Interviewer: What does the surface under this binder look like?

Designer: It is a greasy patch on the strands of selenophosphate synthetase from Flavobacteriaceae, bordered by charged loops and a helix near the start of the chain. Structures and outcomes here are both computed: the verdicts reflect how good each interface is predicted to be, and no experiment stands behind them.

Interviewer: Here are the two chains we start from.

Target, selenophosphate synthetase: MKIFTFILLSVVLWSCQSQKDKKEENQSSPETGETSMEESSLLEEIANANGYSNWSNVETFKYTFNVDAGENHSERSWEWNPKTDQVSMTTKDTTATYKRSEITEELKSIDQAFINDKYWLVFPFQLVWDENFDFKTQENVEAPISKEKLTEVTVMYSEAAGYTPGDTYKIYLDDAMRIQEWSYIPNGSKKPVLVTTWEDYEDFKGLQLAKNHKTKDGNFRLYFTNISVN

Binder, 80 residues, the first parent: DDDDEEVDLVIIFDLGRRRADIFKKHRNDDGNLKFELLDEYEFDDDDEFDFDEMKRIMKKYYKKYRKKYRIKKLEVIFLF

Predicted structure:
């Protein structure tokens, strides 16, 4: 039995896995009904501000996903080859390696973690990769942590979106189209369950990645270490 | 399943699903790592993540399961 199979089998429960989970295969255009040329251009502009033009050169993308909540620390490390869809997860207890095109039922929980973890690192690219979401934009909105007036983009995933059915993300962009803060509003929630910064941006082979996400009160920090792009 | 071996207690806080699942983690006779679901907790509150509630959940389930297992450590994992 694979290490996370029992955990994720129990946590995910079969209801989350009853839908098609093809978010990574999504065309980069949100086509359904509300798409406009201006809207598609905005999503590409956000992705390009984060170095999306360099994504095609990526063979191997490594990072460690960390969460500090008070005195508690947890981490998991990912090695991802976007061109082959090979993914490896490493924890202190185990390593699991798979191809996303060949996901078994036992691997769905690990793949869900892979998808959700990378949203905290490469969400600007998800905007051109993912399908099954709508978005709206509002300028001069007070950001929830800094209170700065930023451009708010509300990203609303439909119930058909693979690992994020019905989830909403509100991102707060500076004038360079980089995310400075965001709110995560999972399906069924009236309020964000988590509001964090996007900070400590660093360049990795032309990708602009925020390494650090902090809550206002300092009790929760989500961050990336051991980042390597080849 | 648990009488002679130390176990770890693992709590997975799934913020996207507003629940916490409580597992014991142990190695079987083949040396393979196994996770067994012991309990489930659903957050009734639709508010931002509450660190104090997280601490209360950790204490509650550690106290409950130390009566049944020799708990070597309590681990916390987050999913989104």
């Amino acid at each position: 039995m694979k290490i996370f199979t029992f955990i994720l089998l129990s946590v995910v429960l079969w209801s989350c896995q009853s839908q098609k989970d093809k978010k990574e295969e999504n065309q980069s255009s949100p086509e359904t009904g509300e798409t406009s040329m201006e809207e598609s251009s905005l999503l590409e502009e956000i992705a390009n501000a984060n170095g999306y033009s360099n994504w095609s050169n990526v063979e191997t993308f490594k990072y460690t996903f960390n969460v500090d909540a008070g005195e508690n620390h947890s981490e998991r490390s990912w090695e991802w080859n976007p061109k082959t869809d090979q993914v490896s997860m490493t924890t202190k207890d185990t390593t699991a390696t798979y191809k996303r095109s060949e996901i078994t039922e036992e691997l769905k929980s690990i793949d869900q973690a892979f998808i959700n973890d990378k949203y905290w690192l490469v969400f600007p690219f998800q905007l051109v990769w993912d399908e099954n979401f709508d978005f709206k934009t509002q300028e001069n909105v007070e950001a929830p942590i800094s209170k700065e007036k930023l451009t708010e983009v509300t990203v609303m995933y439909s119930e058909a979106a693979g690992y994020t059915p019905g989830d909403t993300y509100k991102i707060y962009l500076d004038d360079a189209m980089r995310i400075q803060e965001w709110s995560y509003i999972p399906n069924g929630s009236k309020k964000p369950v988590l509001v964090t910064t996007w900070e400590d941006y660093e360049d990795f082979k032309g990708l602009q990645l925020a390494k650090n996400h902090k809550t206002k009160d300092g009790n929760f920090r989500l961050y990336f270490t051991n980042i390597s792009v080849n | 399943d648990d009488d002679d071996e130390e176990v770890d207690l693992v709590i997975i806080f799934d913020l996207g699903r507003r629940r916490a699942d409580i597992f014991k983690k142990h190695r079987n006779d083949d040396g393979n790592l196994k996770f067994e679901l012991l309990d489930e907790y659903e957050f009734d509150d639709d508010d931002e993540f509450d660190f104090d509630e997280m601490k209360r959940i950790m204490k509650k389930y550690y106290k409950k399961y130390r009566k049944k297992y020799r708990i070597k450590k309590l681990e916390v994992i987050f999913l989104f």

Interviewer: Where on the target are those features?

Designer: Phe65, Val67, Ala69, Phe220 and Leu222 supply much of the grease, with Trp120 nearby. Lys190 and Lys191 sit in one loop, Lys92 and Asp93 in another. The helix offers Phe4 and Phe6. Each variant is compared with the parent, and replaces it only if it is predicted to be better.

Interviewer: Take I12V with D47K. What happens?

Designer: A predicted gain, so both mutations enter the parent. On the binder's first strand, Ile12 packs against target Ile7, and Val12 loses that steady contact. In a loop, Asp47 has a salt bridge with target Lys191, which Lys47 gives up for light contacts. Elsewhere, the binder's Arg18 gains target Ser189 and its Asp45 gains Lys190. Those gains may help, but the contacts don't settle the matter or divide the credit.

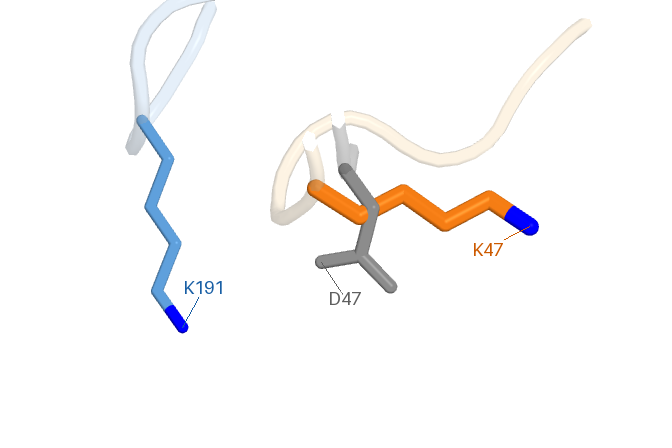
Close-up of D47K near target Lys191, with the old side chain gray, the new one orange and the target's residue blue. Each close-up shows one of several predicted models, with close polar atoms joined by dashes; the text goes by what most predictions agree on, which may be fewer bonds.

Interviewer: And R18K with F49V?

Designer: Predicted affinity decreases sharply. Arg18, on the second strand, hydrogen-bonds through its side chain to target Ser189 and the backbone of Asn187, and also packs on Gly188, Ser189 and Val193. Lys18 keeps only Val193. Loop residue Phe49 pairs backbone to backbone with Val193, where Val49 makes only light contact. Lysine keeps arginine's charge but has fewer hydrogen-bonding groups, which may matter here. The two effects can't be separated.

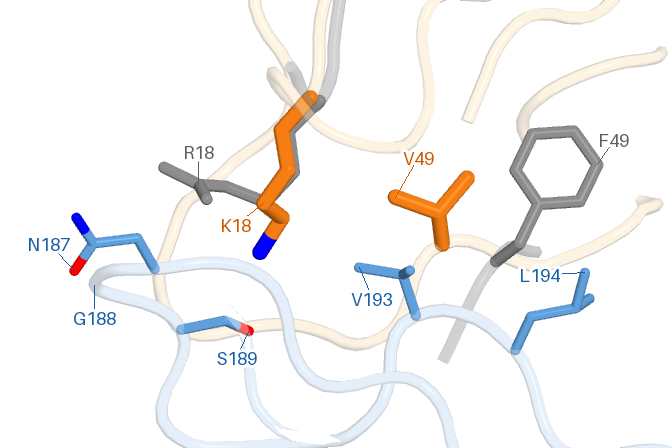
Close-up of R18K and F49V beside target Asn187, Gly188, Ser189, Val193 and Leu194.

Interviewer: What does R17Y do by itself?

Designer: It leaves predicted affinity about where it was. Arg17 sits in a loop, lightly touching target Leu13, Trp14 and Ser15. Tyr17 packs on Ile3 instead, the pose shifts, and the binder's Leu15 picks up Val193. Perhaps the new aromatic contact simply offsets what the charged side chain offered.

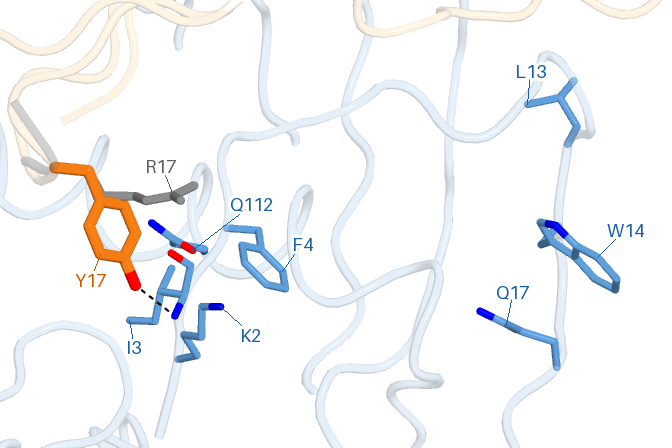
Close-up of R17Y among target residues including Ile3, Leu13 and Trp14.

Interviewer: Next, K25R together with F49W.

Designer: This pair is predicted to destabilize the complex badly. Lys25, on the second strand, forms a salt bridge with target Asp93 despite having Lys92 close by; Arg25 packs on Thr94 instead. Trp49 loses Phe49's backbone pairing with Val193 and only grazes Ala69, in a different pose. Tryptophan's extra bulk may be hard to fit, though K25R could share the blame.

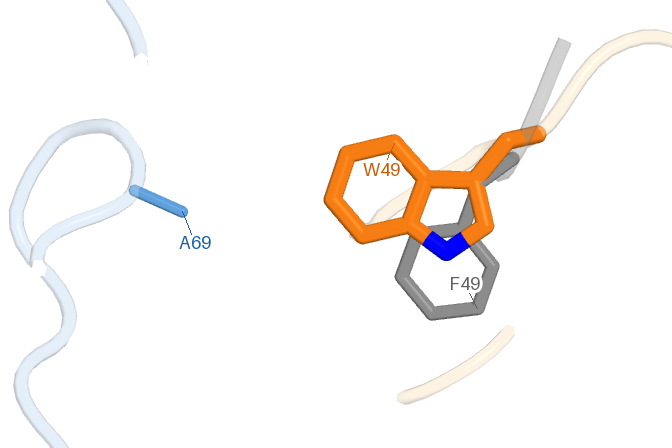
Close-up of F49W near target Ala69, with the old binder laid onto the new pose.

Interviewer: How about G16F and R17F?

Designer: A large predicted loss: the model no longer settles on a trustworthy pose. In the parent, these loop neighbors touch the target only lightly, Gly16 at Tyr184 and Pro186, Arg17 at Leu13, Trp14 and Ser15. Putting a bulky ring where glycine had no side chain may disturb the loop. An aromatic at 17 is tolerated in R17Y, but that doesn't prove G16F is the culprit.

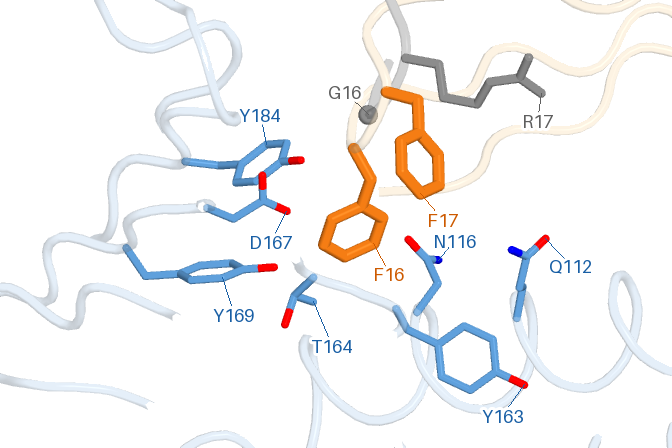
Close-up of G16F and R17F near target residues including Tyr184, Asn116 and Gln112.

Interviewer: Then F35Y, on the third strand?

Designer: No real change is predicted. Phe35 lightly touches target Ile3, Phe4, Phe6 and Ile7, while Tyr35 packs on Ile7. Tyrosine keeps the aromatic ring and adds a polar hydroxyl, a modest change that this spot seems to accept.

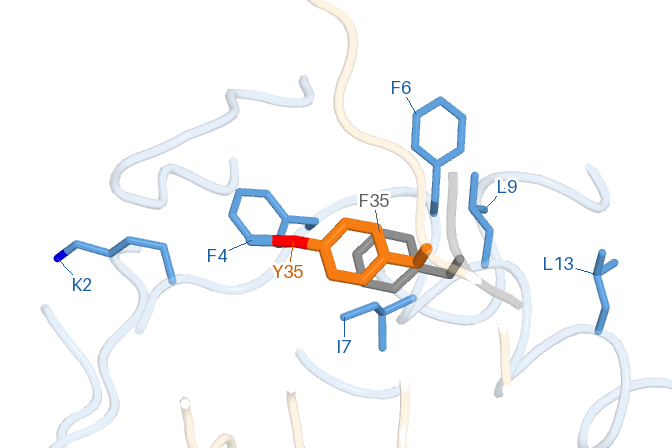
Close-up of F35Y near target residues including Phe4, Phe6 and Ile7.

Interviewer: What about V12T and M58T?

Designer: Predicted affinity falls a long way, with no dependable pose. Val12, on the first strand, has no steady target contact to lose, whereas Met58, on the first helix, packs on target Asn72. Threonine is more polar than either original residue, so greasy packing may suffer. Which mutation does more harm remains open.

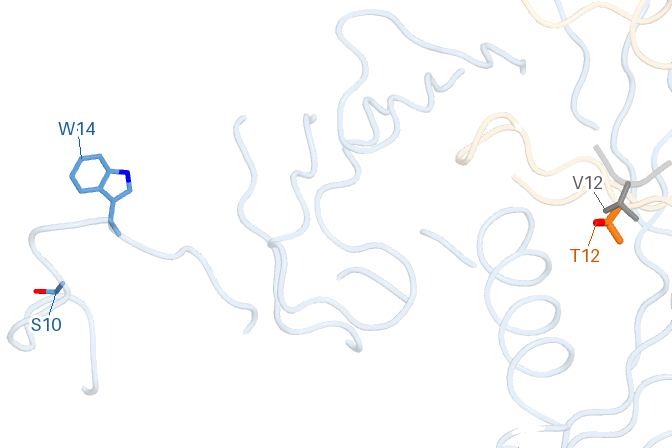
Close-up of V12T near target Ser10 and Trp14.

Interviewer: Now E48A, alone.

Designer: The complex is predicted to be much less stable. Glu48 lies in a loop and lightly touches target Pro192, Val193, Leu194 and Val195; Ala48 reaches only the first two. The pose shifts too: the binder's Arg18 loses its bond to the Asn187 backbone and its packing on Ser189, and Met54 loses Asn72. Alanine lacks glutamate's length and negative charge, and either could matter beside this lysine-bearing loop.

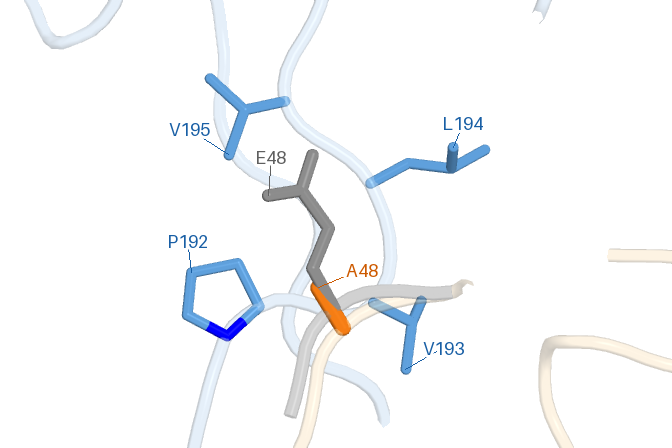
Close-up of E48A beside target Pro192, Val193, Leu194 and Val195.

Interviewer: And E48F with M54I?

Designer: Again a large predicted loss. Phe48 does pack on target Val193 and Leu194, more firmly than Glu48. But on the first helix, Met54 packs on Ala69 and Asn72, and Ile54 holds neither steadily. The pose is different as well. Added grease at 48 evidently doesn't rescue this pair, perhaps because the negative charge is gone, as in E48A.

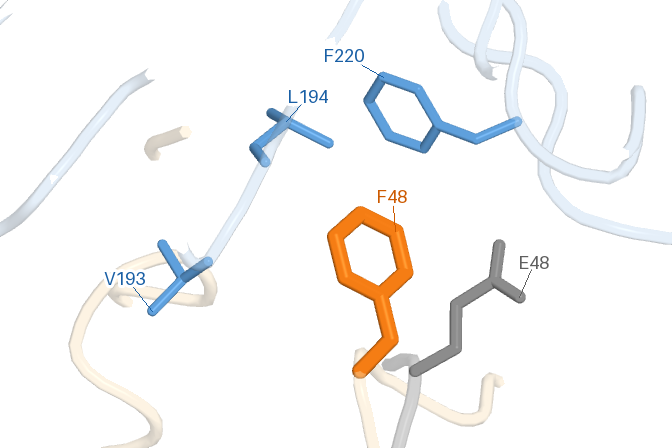
Close-up of E48F near target Val193, Leu194 and Phe220, with the old binder laid onto the new pose.

Interviewer: I77V, on the fourth strand?

Designer: Predicted affinity holds level. Ile77 skims target Ser74 and Arg76, and Val77 does the same. Both side chains are branched and greasy, and valine is only slightly smaller, so a similar result seems reasonable.

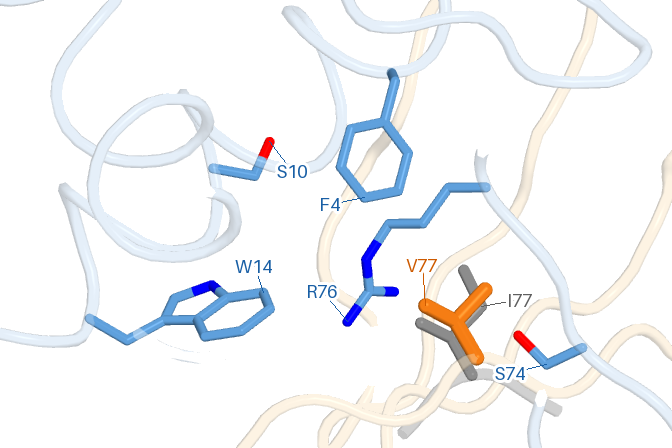
Close-up of I77V near target residues including Ser74 and Arg76.

Interviewer: What does F80Y do at the very end of the chain?

Designer: It brings a large predicted loss. Phe80 packs on target Phe65, Val67, Trp120, Leu194, Phe220 and Leu222, while its backbone hydrogen-bonds to Asn116. Tyr80 keeps most of this, loses Leu194 and adds a backbone bond to Trp120, but in a different pose. The likeliest reason is the added hydroxyl, a polar group in greasy surroundings.

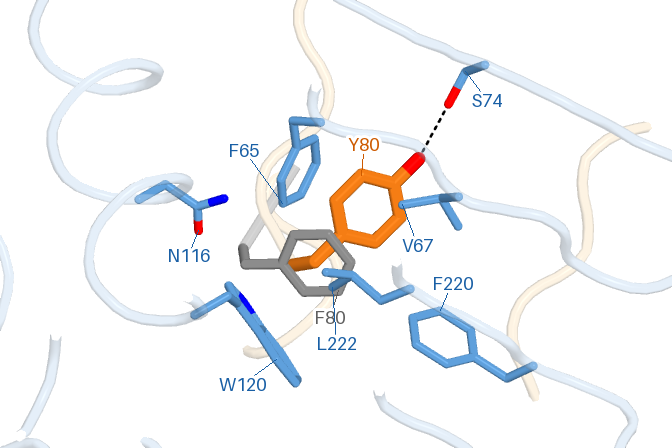
Close-up of F80Y among target residues including Phe65, Trp120, Phe220 and Leu222.

Interviewer: Now F23H and D45N.

Designer: The prediction barely moves. Phe23, on the second strand, has no steady target contact; His23 packs on target Leu8. In a loop, Asp45 pairs with Lys190 through the backbone and by a salt bridge. Uncharged Asn45 keeps the backbone pairing, loses the salt bridge, and gains a side-chain hydrogen bond to the backbone of Gly188. That new bond may compensate.

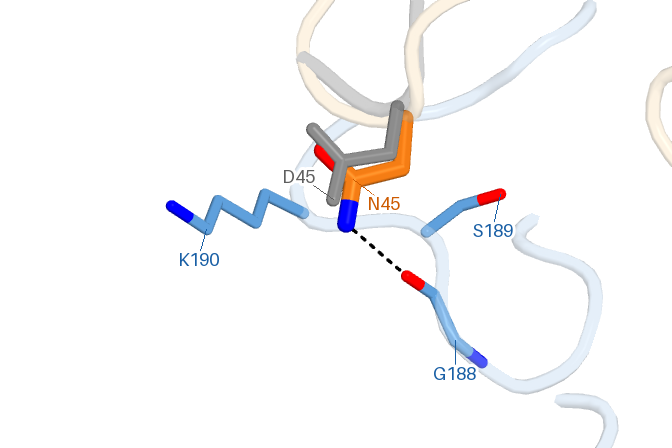
Close-up of D45N beside target Gly188, Ser189 and Lys190.

Interviewer: V76Q with F80V?

Designer: Predicted affinity drops heavily, and no pose can be relied on. Val76, on the fourth strand, packs on target Asn72, and Phe80 has the broad greasy contacts already described. Valine is much smaller than phenylalanine and may leave part of that patch uncovered. V76Q also puts a polar side chain in place of a greasy one, so the cause stays shared.

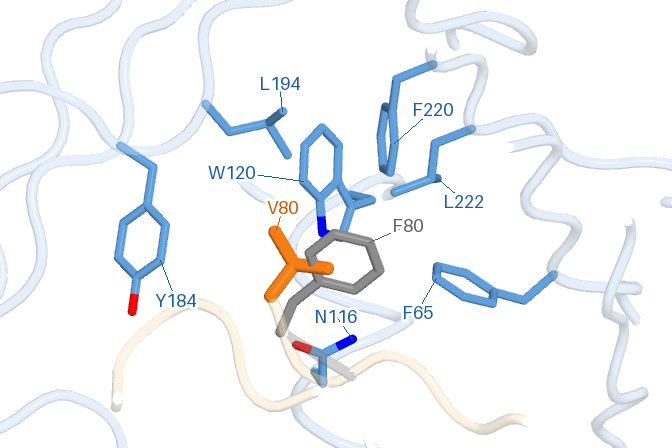
Close-up of F80V near target residues including Phe65, Trp120, Leu194 and Phe220.

Interviewer: And R18T with I77H?

Designer: The pair is predicted to weaken the complex greatly. Thr18 only grazes target Ser189 and Val193, without Arg18's hydrogen bonds. His77 lightly touches Leu8 and Ser74. The binder's Asp45 loses its contacts with Lys190, although Phe51 gains Phe220. Threonine is short and uncharged, a plausible handicap here, but I77H isn't cleared by the mild result for I77V.

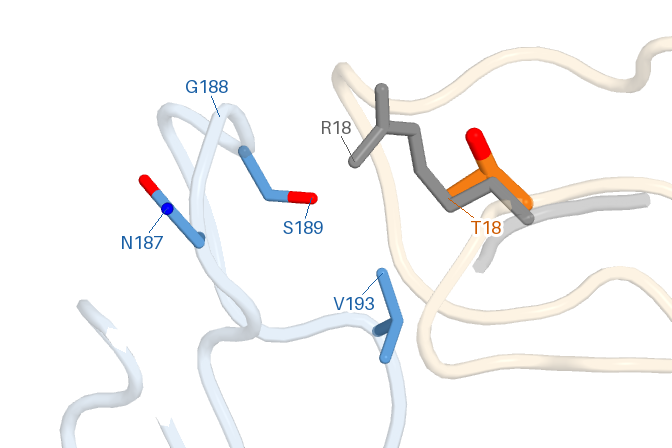
Close-up of R18T beside target Asn187, Gly188, Ser189 and Val193.

Interviewer: L33Y and F78M together?

Designer: A severe predicted loss, again without a credible pose. Leu33, on the third strand, packs on target Asp93. Phe78, on the fourth, packs on Val67, Ala69 and Phe220, and its backbone hydrogen-bonds to Arg76. Methionine is greasy but has no aromatic ring, which may count at 78. Nothing isolates that from L33Y.

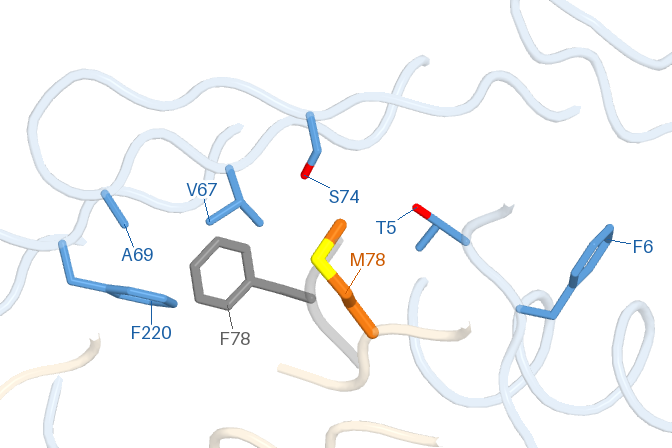
Close-up of F78M near target residues including Val67, Ala69, Ser74 and Phe220.

Interviewer: What about F51V, on the first helix?

Designer: It is predicted to stabilize the complex, a plain gain, and F51V joins the parent. Phe51 packs on target Ala69, Gly70 and Asn219; Val51 keeps the first and last. The binder's Phe78 adds Ser74, while Arg18 loses Ser189 and Met54 loses Asn72. On contacts alone the gain isn't obvious. A smaller greasy side chain may simply fit better.

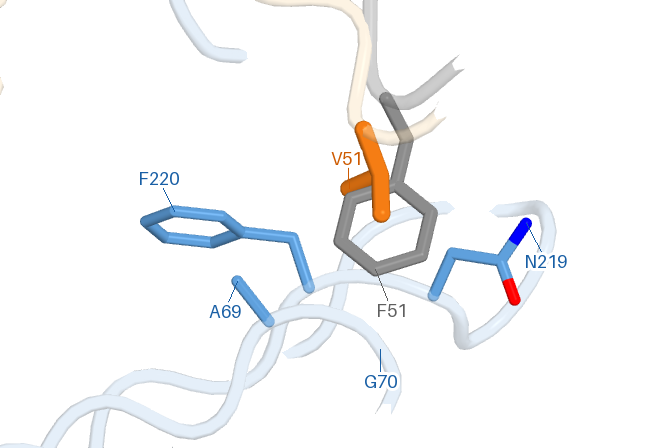
Close-up of F51V beside target Ala69, Gly70, Asn219 and Phe220.

Interviewer: And F35M with K73W?

Designer: Neither a gain nor a loss to speak of. In this parent Phe35 has no steady contact, and Met35 only brushes target Phe4. Lys73, on the fourth strand, sits near Lys92, like charge against like. Trp73 removes that clash of charges but finds no steady contact of its own, which may be why nothing improves. The pose shifts slightly in character, not in rank.

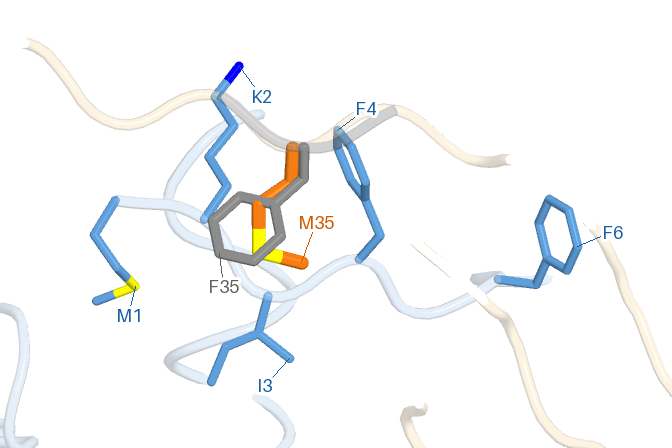
Close-up of F35M near target residues including Ile3, Phe4 and Phe6.

Interviewer: Which design stands at the end?

Designer: The parent carrying I12V, D47K and F51V, with a large predicted gain over the start.

Final binder: DDDDEEVDLVIVFDLGRRRADIFKKHRNDDGNLKFELLDEYEFDDDKEFDVDEMKRIMKKYYKKYRKKYRIKKLEVIFLF

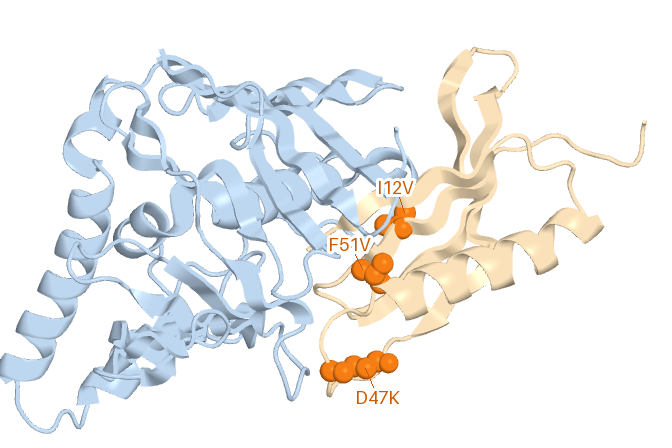
The whole final complex, target pale blue and binder pale orange, with the side chains that differ from the start as orange spheres.

Interviewer: So what does this target want from a binder?

Designer: The predictions favor a large, purely greasy aromatic at 80, against Phe65, Trp120 and Phe220. Tyrosine alone fails there, and valine fails in a pair. Phe78 covers the neighboring grease, though its one test is shared with L33Y.

By the loop holding Lys190, they favor arginine at 18 and glutamate at 48. Lysine and threonine both do badly at 18, each with a partner mutation; alanine alone is enough to hurt at 48. Position 45 seems content with aspartate or asparagine. Phe49 looks worth keeping, since smaller and larger replacements both sit in losing pairs.

At 51, valine is favored over phenylalanine, so bulk isn't always welcome. Lys47 belongs to a winning pair, but its own share is unknown. Positions 17, 35 and 77 tolerate the gentle single changes tried. What to avoid, with less certainty, is phenylalanine at 16 and threonine at 12 or 58, which appear only in combinations that lose.